The target is a DUF5085 family protein from Clostridiaceae. Its binding site spans strands, helices and loops, with a broad patch of aromatic and aliphatic side chains bordered by several acidic ones.

Target sequence: MYINPKDNIKLSNVVSKKYKFNIKDMEKTLSSFLNEIDNNNLIPQGLCFYTINNIPLDEIIEGEFFISVKNELAEDLNGLEFQTYFSIENMISTCIYGDFESNTEKAYYVLLKYIEENNLTQITPIFNVMAGDNELQYMFIKVGVSQRLEKSEYFN

The starting design was a 78-residue minibinder with three helices: RARYFPSTDFPKYFFRIVQKYLEKKASANGTGDDFAAMQRESRALAEQYMEALENGDEEGIEQFRKDYEEFMERYGSR

Co-folded model of the target and the binder:
Amino acid sequence: MYINPKDNIKLSNVVSKKYKFNIKDMEKTLSSFLNEIDNNNLIPQGLCFYTINNIPLDEIIEGEFFISVKNELAEDLNGLEFQTYFSIENMISTCIYGDFESNTEKAYYVLLKYIEENNLTQITPIFNVMAGDNELQYMFIKVGVSQRLEKSEYFN
Amino acid sequence: RARYFPSTDFPKYFFRIVQKYLEKKASANGTGDDFAAMQRESRALAEQYMEALENGDEEGIEQFRKDYEEFMERYGSR
Repeated sequence: MYINPKDNIKLSNVVSKKYKFNIKDMEKTLSSFLNEIDNNNLIPQGLCFYTINNIPLDEIIEGEFFISVKNELAEDLNGLEFQTYFSIENMISTCIYGDFESNTEKAYYVLLKYIEENNLTQITPIFNVMAGDNELQYMFIKVGVSQRLEKSEYFN
Repeated sequence: RARYFPSTDFPKYFFRIVQKYLEKKASANGTGDDFAAMQRESRALAEQYMEALENGDEEGIEQFRKDYEEFMERYGSR
């Protein structure tokens, strides 16, 4: 699995919210996010992604859902976050399709291993970016990185 | 560090729920054809990216970056 060493996320007008939920409640939680988009009269543009912000040792997920909207200003979003510019530079990424159960785990492992082997530091959660269509679904897996200041060889 | 992600079907559920939502919104607004066209472009770009990645094609990755930025300007930003 090849890694793209020079990627980014650059979007305008992104709405997001963080949730803590049992994995069994994922569908309900995501549906609640989308209902909040509607309740705030936001108009989605069709770009949607998520992060998992913890290492789940039990079934509790700390995640964040993101969606782009056409709306250029946001006031009083009742707990939704609004970012006029959502920009993450210096990312590494890969792409997966099919068998998401196995391929997501592989993608996460390969990205984290690449970070370790190339003396990088992870500076963002891993982003899961929806791509493709109803017939053939892809996921872009991206993570923000920075150059490590010191090499391990010098401190061994 | 290796990290473990215990949800095996999370991306699949995310896709299905979000796809259904966006289709409903596009239909209600009379923009179903525009949404379908956007998704066809998204699929073509993802296929281009996957192929460039599988071949280690640095020029193909750079071309994808340019094409995806144009896509994002049409559908995801001003």

The binder's first helix laid Phe10, Phe14 and Val18 against the hydrophobic patch. Its second ran from the target loop around Asp133 toward the target's N-terminus, and its third reached target Phe140, Leu11 and Leu47. All structures and outcomes here were computed, and none was tested by experiment. Each variant was built on and compared with the best design so far, called the reference.

## Variant 1: Y68F

With Y68F applied to the binder, predicted binding went down. Tyr68, in the third helix, had rested against target Phe140. Phenylalanine kept that contact and added target Ala131 and Tyr138, but binder Phe10 and Phe14 each lost some packing. Those distant losses may have outweighed the local gain.

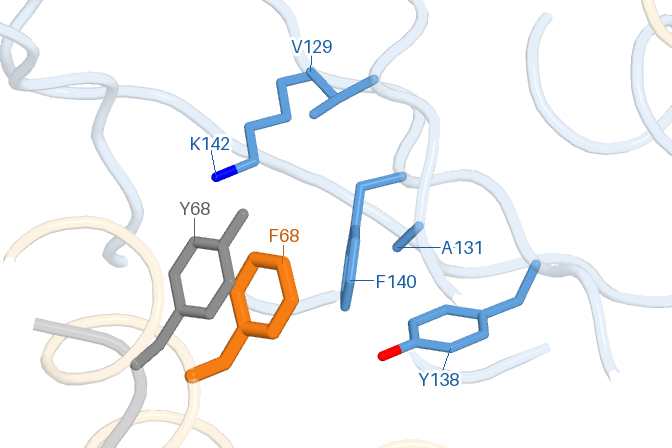
Y68F beside target Ala131, Tyr138 and Phe140, with the old side chain in gray, the new one in orange and target residues in blue. These views use one predicted model apiece and draw its polar contacts as dashes; the discussion ignores those that don't recur across predictions.

## Variant 2: Q39M

For binding to the target, Q39M was predicted to be detrimental. Both side chains at this second-helix position lay against target Asp133, an acidic neighbor that probably offered little to a nonpolar methionine. Packing also shifted along the first helix, where Phe10 traded target Ile23 and Ile52 for Leu30.

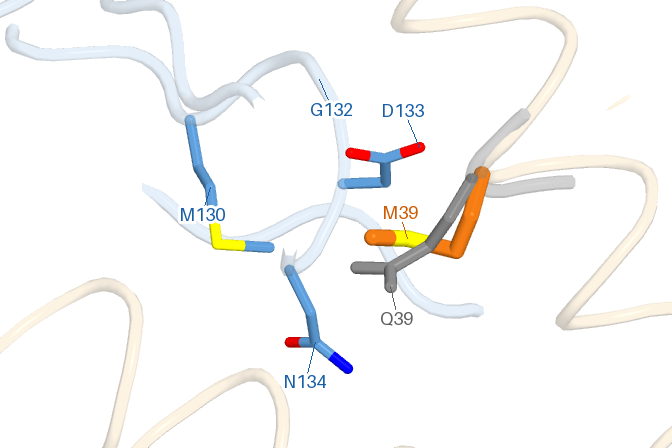
Q39M near target Gly132, Asp133 and Asn134.

## Variant 3: E47H and G76A

The computed outcome of E47H with G76A was no change in engagement of the target. In the second helix, histidine hydrogen-bonded to target Tyr138, where glutamate had simply packed. In the binder's tail, both glycine and alanine only grazed the target. Neither substitution was kept.

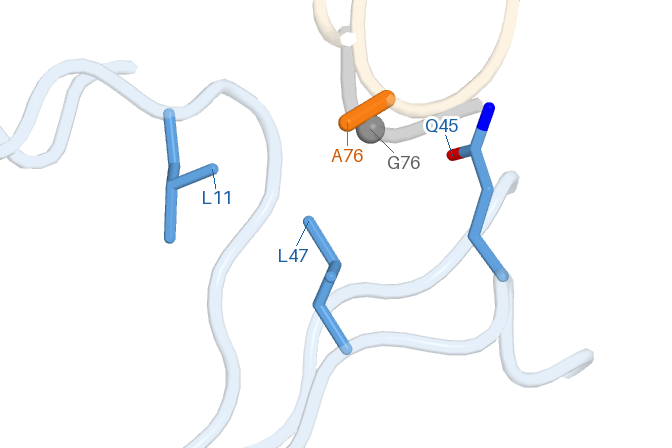
G76A near target Leu11, Gln45 and Leu47.

## Variant 4: Q19L

Bearing Q19L, the binder was predicted to bind with unchanged strength. Leucine preserved this first-helix position's contact with target Asn134 and also reached Met130. The extra hydrophobic contact brought no clear benefit, so the starting design remained the reference.

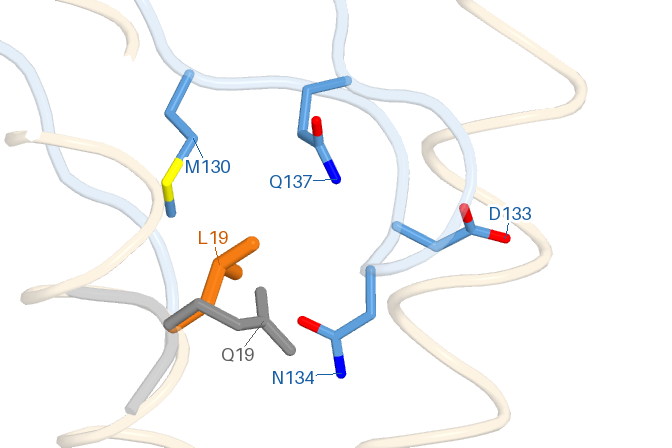
Q19L beside target Met130 and Asn134.

## Variant 5: F15M

F15M made a likely better binder than the reference. In the first helix, Phe15 had touched target Met130, Ala131, Gln137, Tyr138 and Met139. Methionine gave up target Ala131 and Tyr138 but reached Phe100, while binder Gln19 settled against target Met130. A slimmer, flexible chain may have fitted this pocket better than a rigid ring. This variant became the reference.

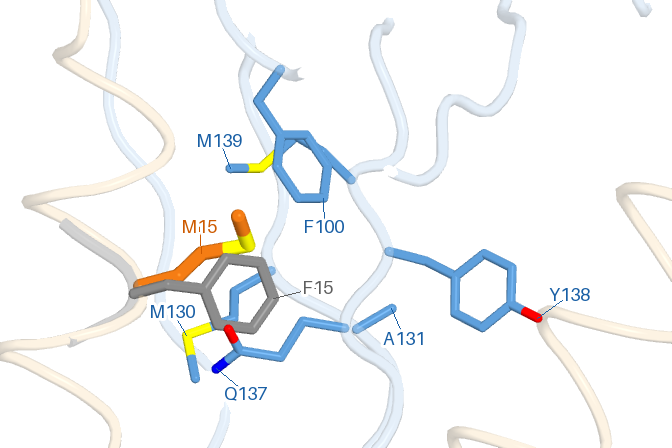
F15M among target Phe100, Met130, Gln137 and Met139.

## Variant 6: K25I and M72L

When K25I and M72L were applied together, predicted binding went up. In the first helix, isoleucine stayed against target Pro44 but gave up lysine's salt bridge to target Asp38. In the third, leucine met target Leu11 and Leu47, as methionine had, and nearby binder Gly76 gained a backbone hydrogen bond to target Gln45.

Branched hydrophobic side chains plausibly suited both nonpolar spots, though neither substitution was tried alone. Both joined F15M in the new reference.

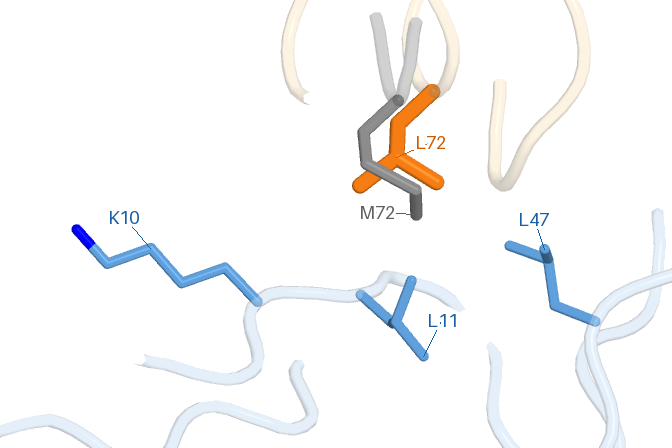
M72L beside target Lys10, Leu11 and Leu47.

## Variant 7: E62Q

For predicted binding, E62Q was neutral. Neither glutamate nor glutamine at this third-helix position made lasting contact with the target, which probably explains why removing the charge mattered so little.

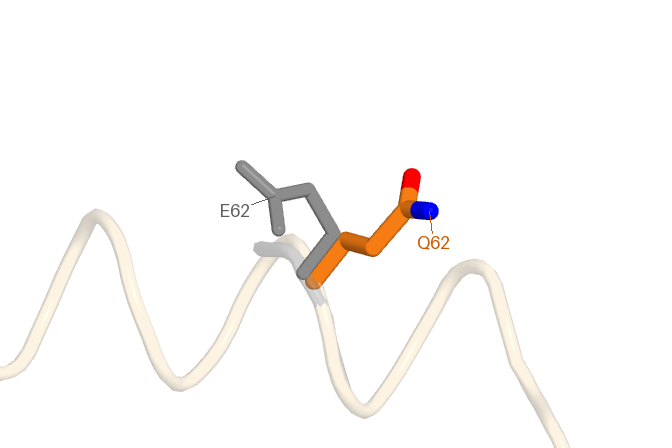
E62Q, with no target residue close enough to be drawn.

## Variant 8: P6K

The modelled outcome of P6K was no change. Neither proline nor lysine in the binder's opening loop held on to the target. Neighboring binder Phe5 lost its contact with target Tyr108, at no evident cost.

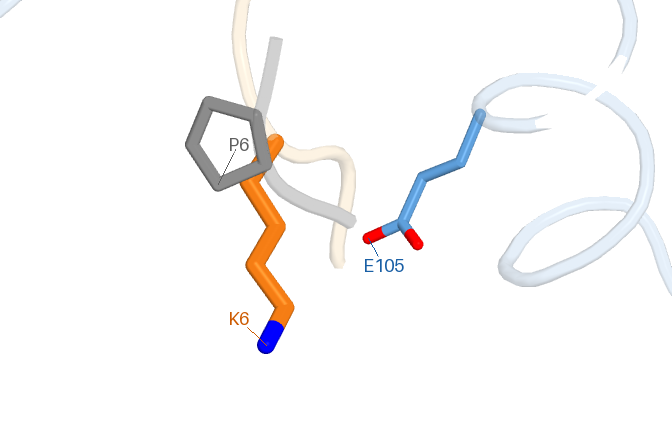
P6K with target Glu105.

## Variant 9: E69R

Carrying E69R, the binder was expected to bind about as strongly as before. Glutamate in the third helix had no steady partner, and arginine only brushed target Lys10. The charge reversal apparently lay too far out to matter.

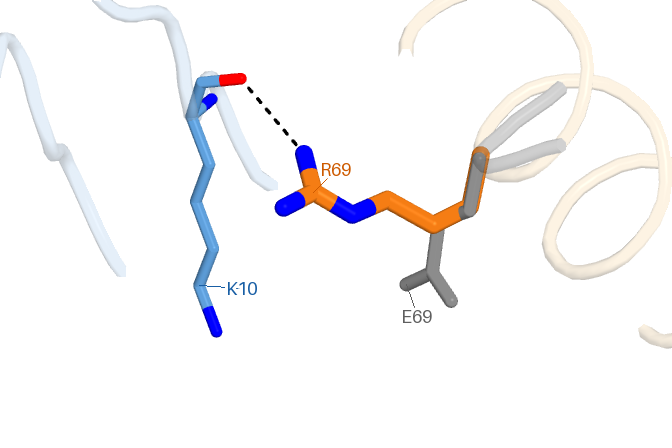
E69R near target Lys10.

## Variant 10: Y21H and M50V

Y21H with M50V gave what was likely a far poorer binder than the reference. Tyr21, in the first helix, had packed against target Leu34, Asp38 and Pro44 and hydrogen-bonded to Asp38. Histidine lost that bond and touched only target Ser31 and Leu34. In the second helix, Met50 had spanned target Cys95, Tyr97 and Tyr138, whereas valine reached only Tyr97.

Both replacements were shorter, and lost reach at either site could account for the drop.

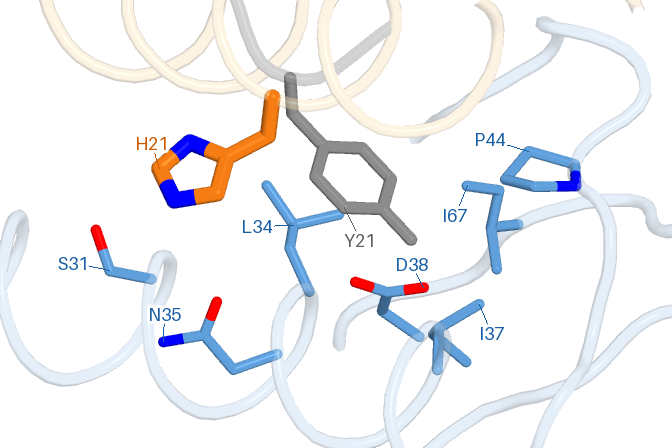
Y21H among target Ser31, Leu34, Asp38 and Pro44.

## Variant 11: K12Y

With K12Y in place, predicted binding stayed flat. This first-helix lysine had only skimmed target Glu101, and tyrosine found no lasting partner. The larger ring seemingly had nothing to bury itself against.

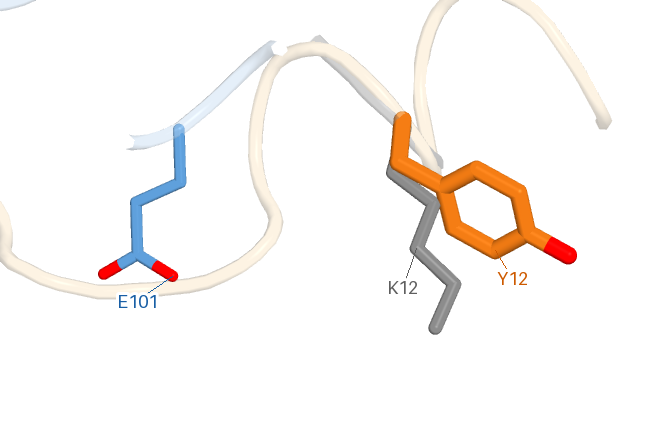
K12Y near target Glu101.

## Variant 12: L53Q

For binding to the target, L53Q was predicted to be strongly detrimental. Leu53, in the second helix, had nestled among target Tyr2, Asn4, Thr94 and Cys95. Glutamine retained only Tyr2, hydrogen-bonding to its backbone. Binder Tyr49 also lost its hydrogen bond to target Asn4, and binder Ala46 came away from target Phe140. The leucine probably seated this whole stretch of helix in a way that a polar amide could not.

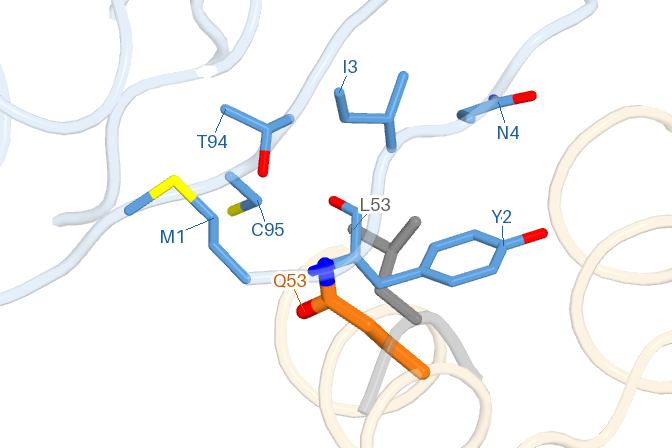
L53Q among target Tyr2, Asn4, Thr94 and Cys95.

## Variant 13: M15Q

The predicted outcome of M15Q was no change in engagement. Like methionine, glutamine lay against target Phe100, Met130, Gln137 and Met139, and it added a hydrogen bond to the backbone of target Tyr138. That bond may have offset the cost of burying a polar group. The reference kept methionine.

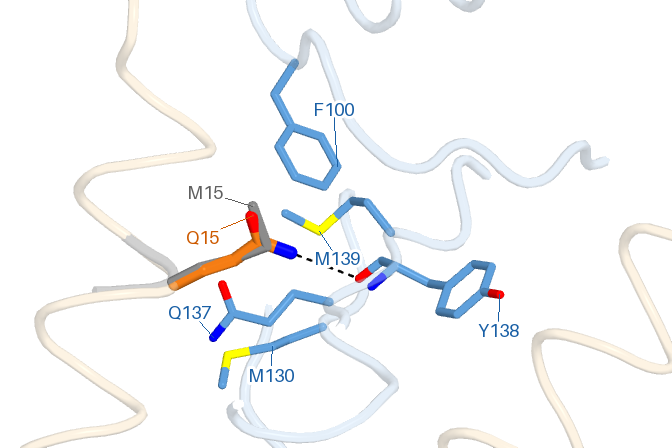
M15Q among target Phe100, Met130, Tyr138 and Met139.

## Variant 14: S42G

Bearing S42G, the binder had about the same computed binding strength. Ser42, in the second helix, had hydrogen-bonded to the backbone of target Gly132, and glycine lost the contact. Either that bond contributed little, or a new one between binder Gln19 and target Gln137 compensated.

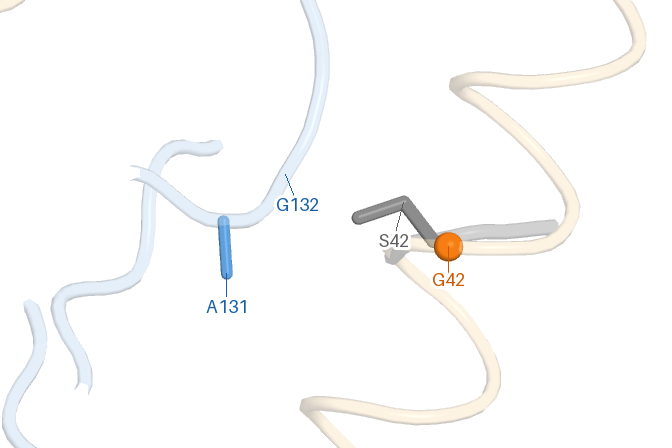
S42G beside target Ala131 and Gly132.

## Variant 15: P6D and R65H

P6D with R65H left the binder likely on par with the reference. Neither original residue had a steady contact. Aspartate in the opening loop grazed target Glu101, while histidine in the third helix touched target Asp7 and hydrogen-bonded to target Asn4 and the Lys6 backbone. Binder Ile61 lost its packing against target Asn4, perhaps cancelling the gain.

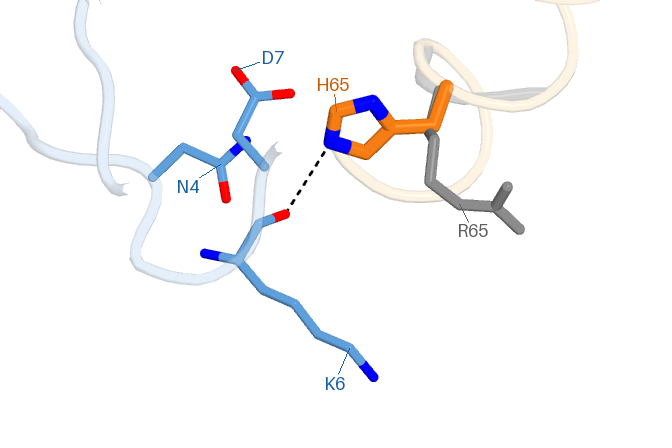
R65H beside target Asn4, Lys6 and Asp7.

## Variant 16: P6D and M15K

When P6D and M15K were applied, predicted binding fell sharply. The binder could no longer be placed reliably on the target, so no new contacts could be read. Since P6D had been tolerated alongside R65H, the likelier cause was Lys15, which would bring a charge into the largely nonpolar pocket that methionine had filled.

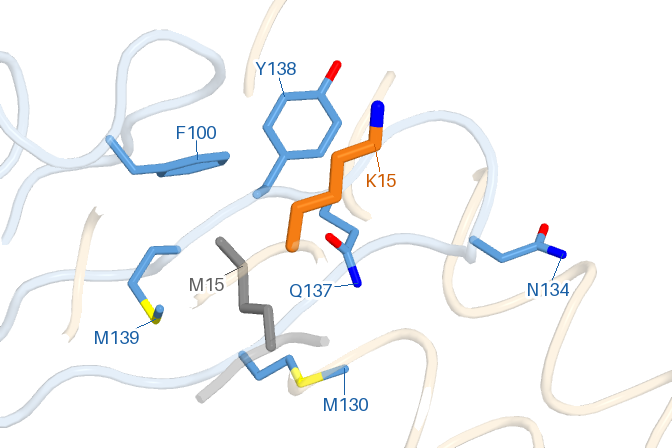
M15K laid onto the earlier design's pose, among target Phe100, Met130, Gln137 and Met139.

## Variant 17: R40P and L53F

For modelled binding, R40P with L53F was highly detrimental. Binder Arg40 had only brushed target Asp133, and proline made no steady contact. Phenylalanine kept none of Leu53's contacts, and binder Tyr49 parted from target Asn4. Proline may have distorted the second helix, the ring may have been too bulky for the leucine's pocket, or both.

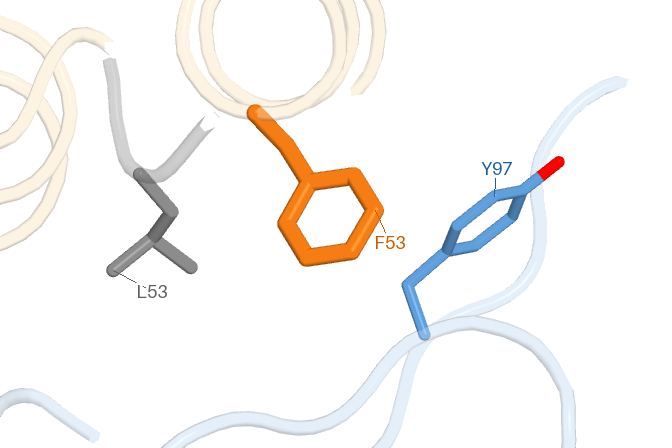
L53F near target Tyr97, with the old binder laid onto the new pose.

## Variant 18: E54Q

The computed outcome of E54Q was no change. Although next to Leu53 in the second helix, both glutamate and glutamine made only glancing contact with target Tyr2, suggesting that this position lay outside the pocket.

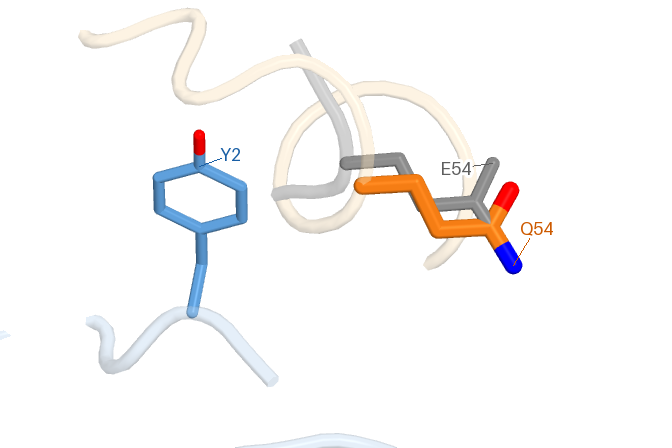
E54Q near target Tyr2.

## Variant 19: L53E and Y75L

Bearing L53E and Y75L, the binder was predicted to bind far less strongly. Glutamate lost Leu53's packing and only skimmed target Met1 and Tyr2. In the third helix, Leu75 rested against target Gln45 and Leu47, where Tyr75 had made a backbone hydrogen bond to Gln45.

Binder Ala46 again left target Phe140, and binder Tyr49 again lost its bond to target Asn4. The resemblance to L53Q points to L53E, although Y75L may have contributed.

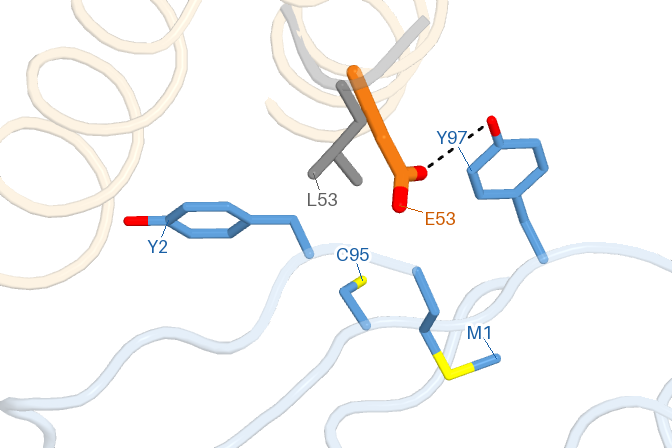
L53E near target Met1, Tyr2, Cys95 and Tyr97, with the old binder laid onto the new pose.

## What the predictions favor

The best design overall was variant 6, which carried F15M, K25I and M72L. It had a confidently modelled interface and better predicted binding than the start.

Final sequence: RARYFPSTDFPKYFMRIVQKYLEKIASANGTGDDFAAMQRESRALAEQYMEALENGDEEGIEQFRKDYEEFLERYGSR

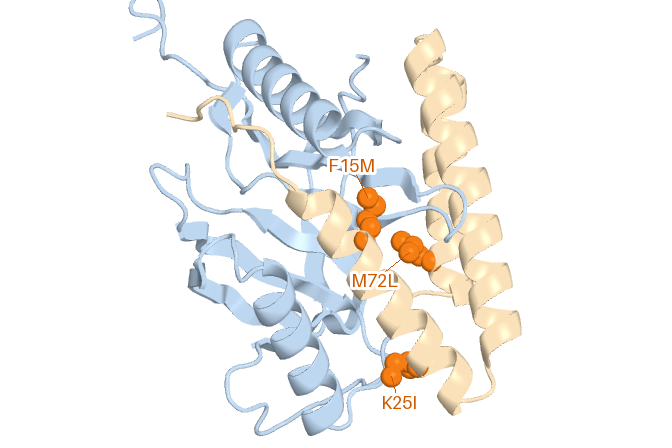
The whole final complex, with the target in pale blue, the binder in pale orange and side chains that differ from the start as orange spheres.

In the binder's first helix, Phe10, Phe14 and Val18 covered the hydrophobic patch, though they were never varied. At position 15, the predictions favored a flexible, uncharged side chain, either methionine or glutamine. Binder Ile25 and Leu72 were favored as a pair, the first against target Pro44 and the second against target Leu11 and Leu47.

In the second helix, the predictions favored Leu53, which appeared to support the contacts of neighboring Ala46 and Tyr49. They also favored keeping binder Tyr21 and Met50, which reached target Asp38 and the surface around target Cys95, respectively.

The changes to avoid, on these predictions, were replacing binder Leu53, shortening positions 21 and 50 together, and probably putting lysine at 15 or proline within the second helix. Altering charges at the rim or adding isolated hydrogen bonds made little difference. This target appeared to want uncharged side chains sized and shaped to fit its pockets.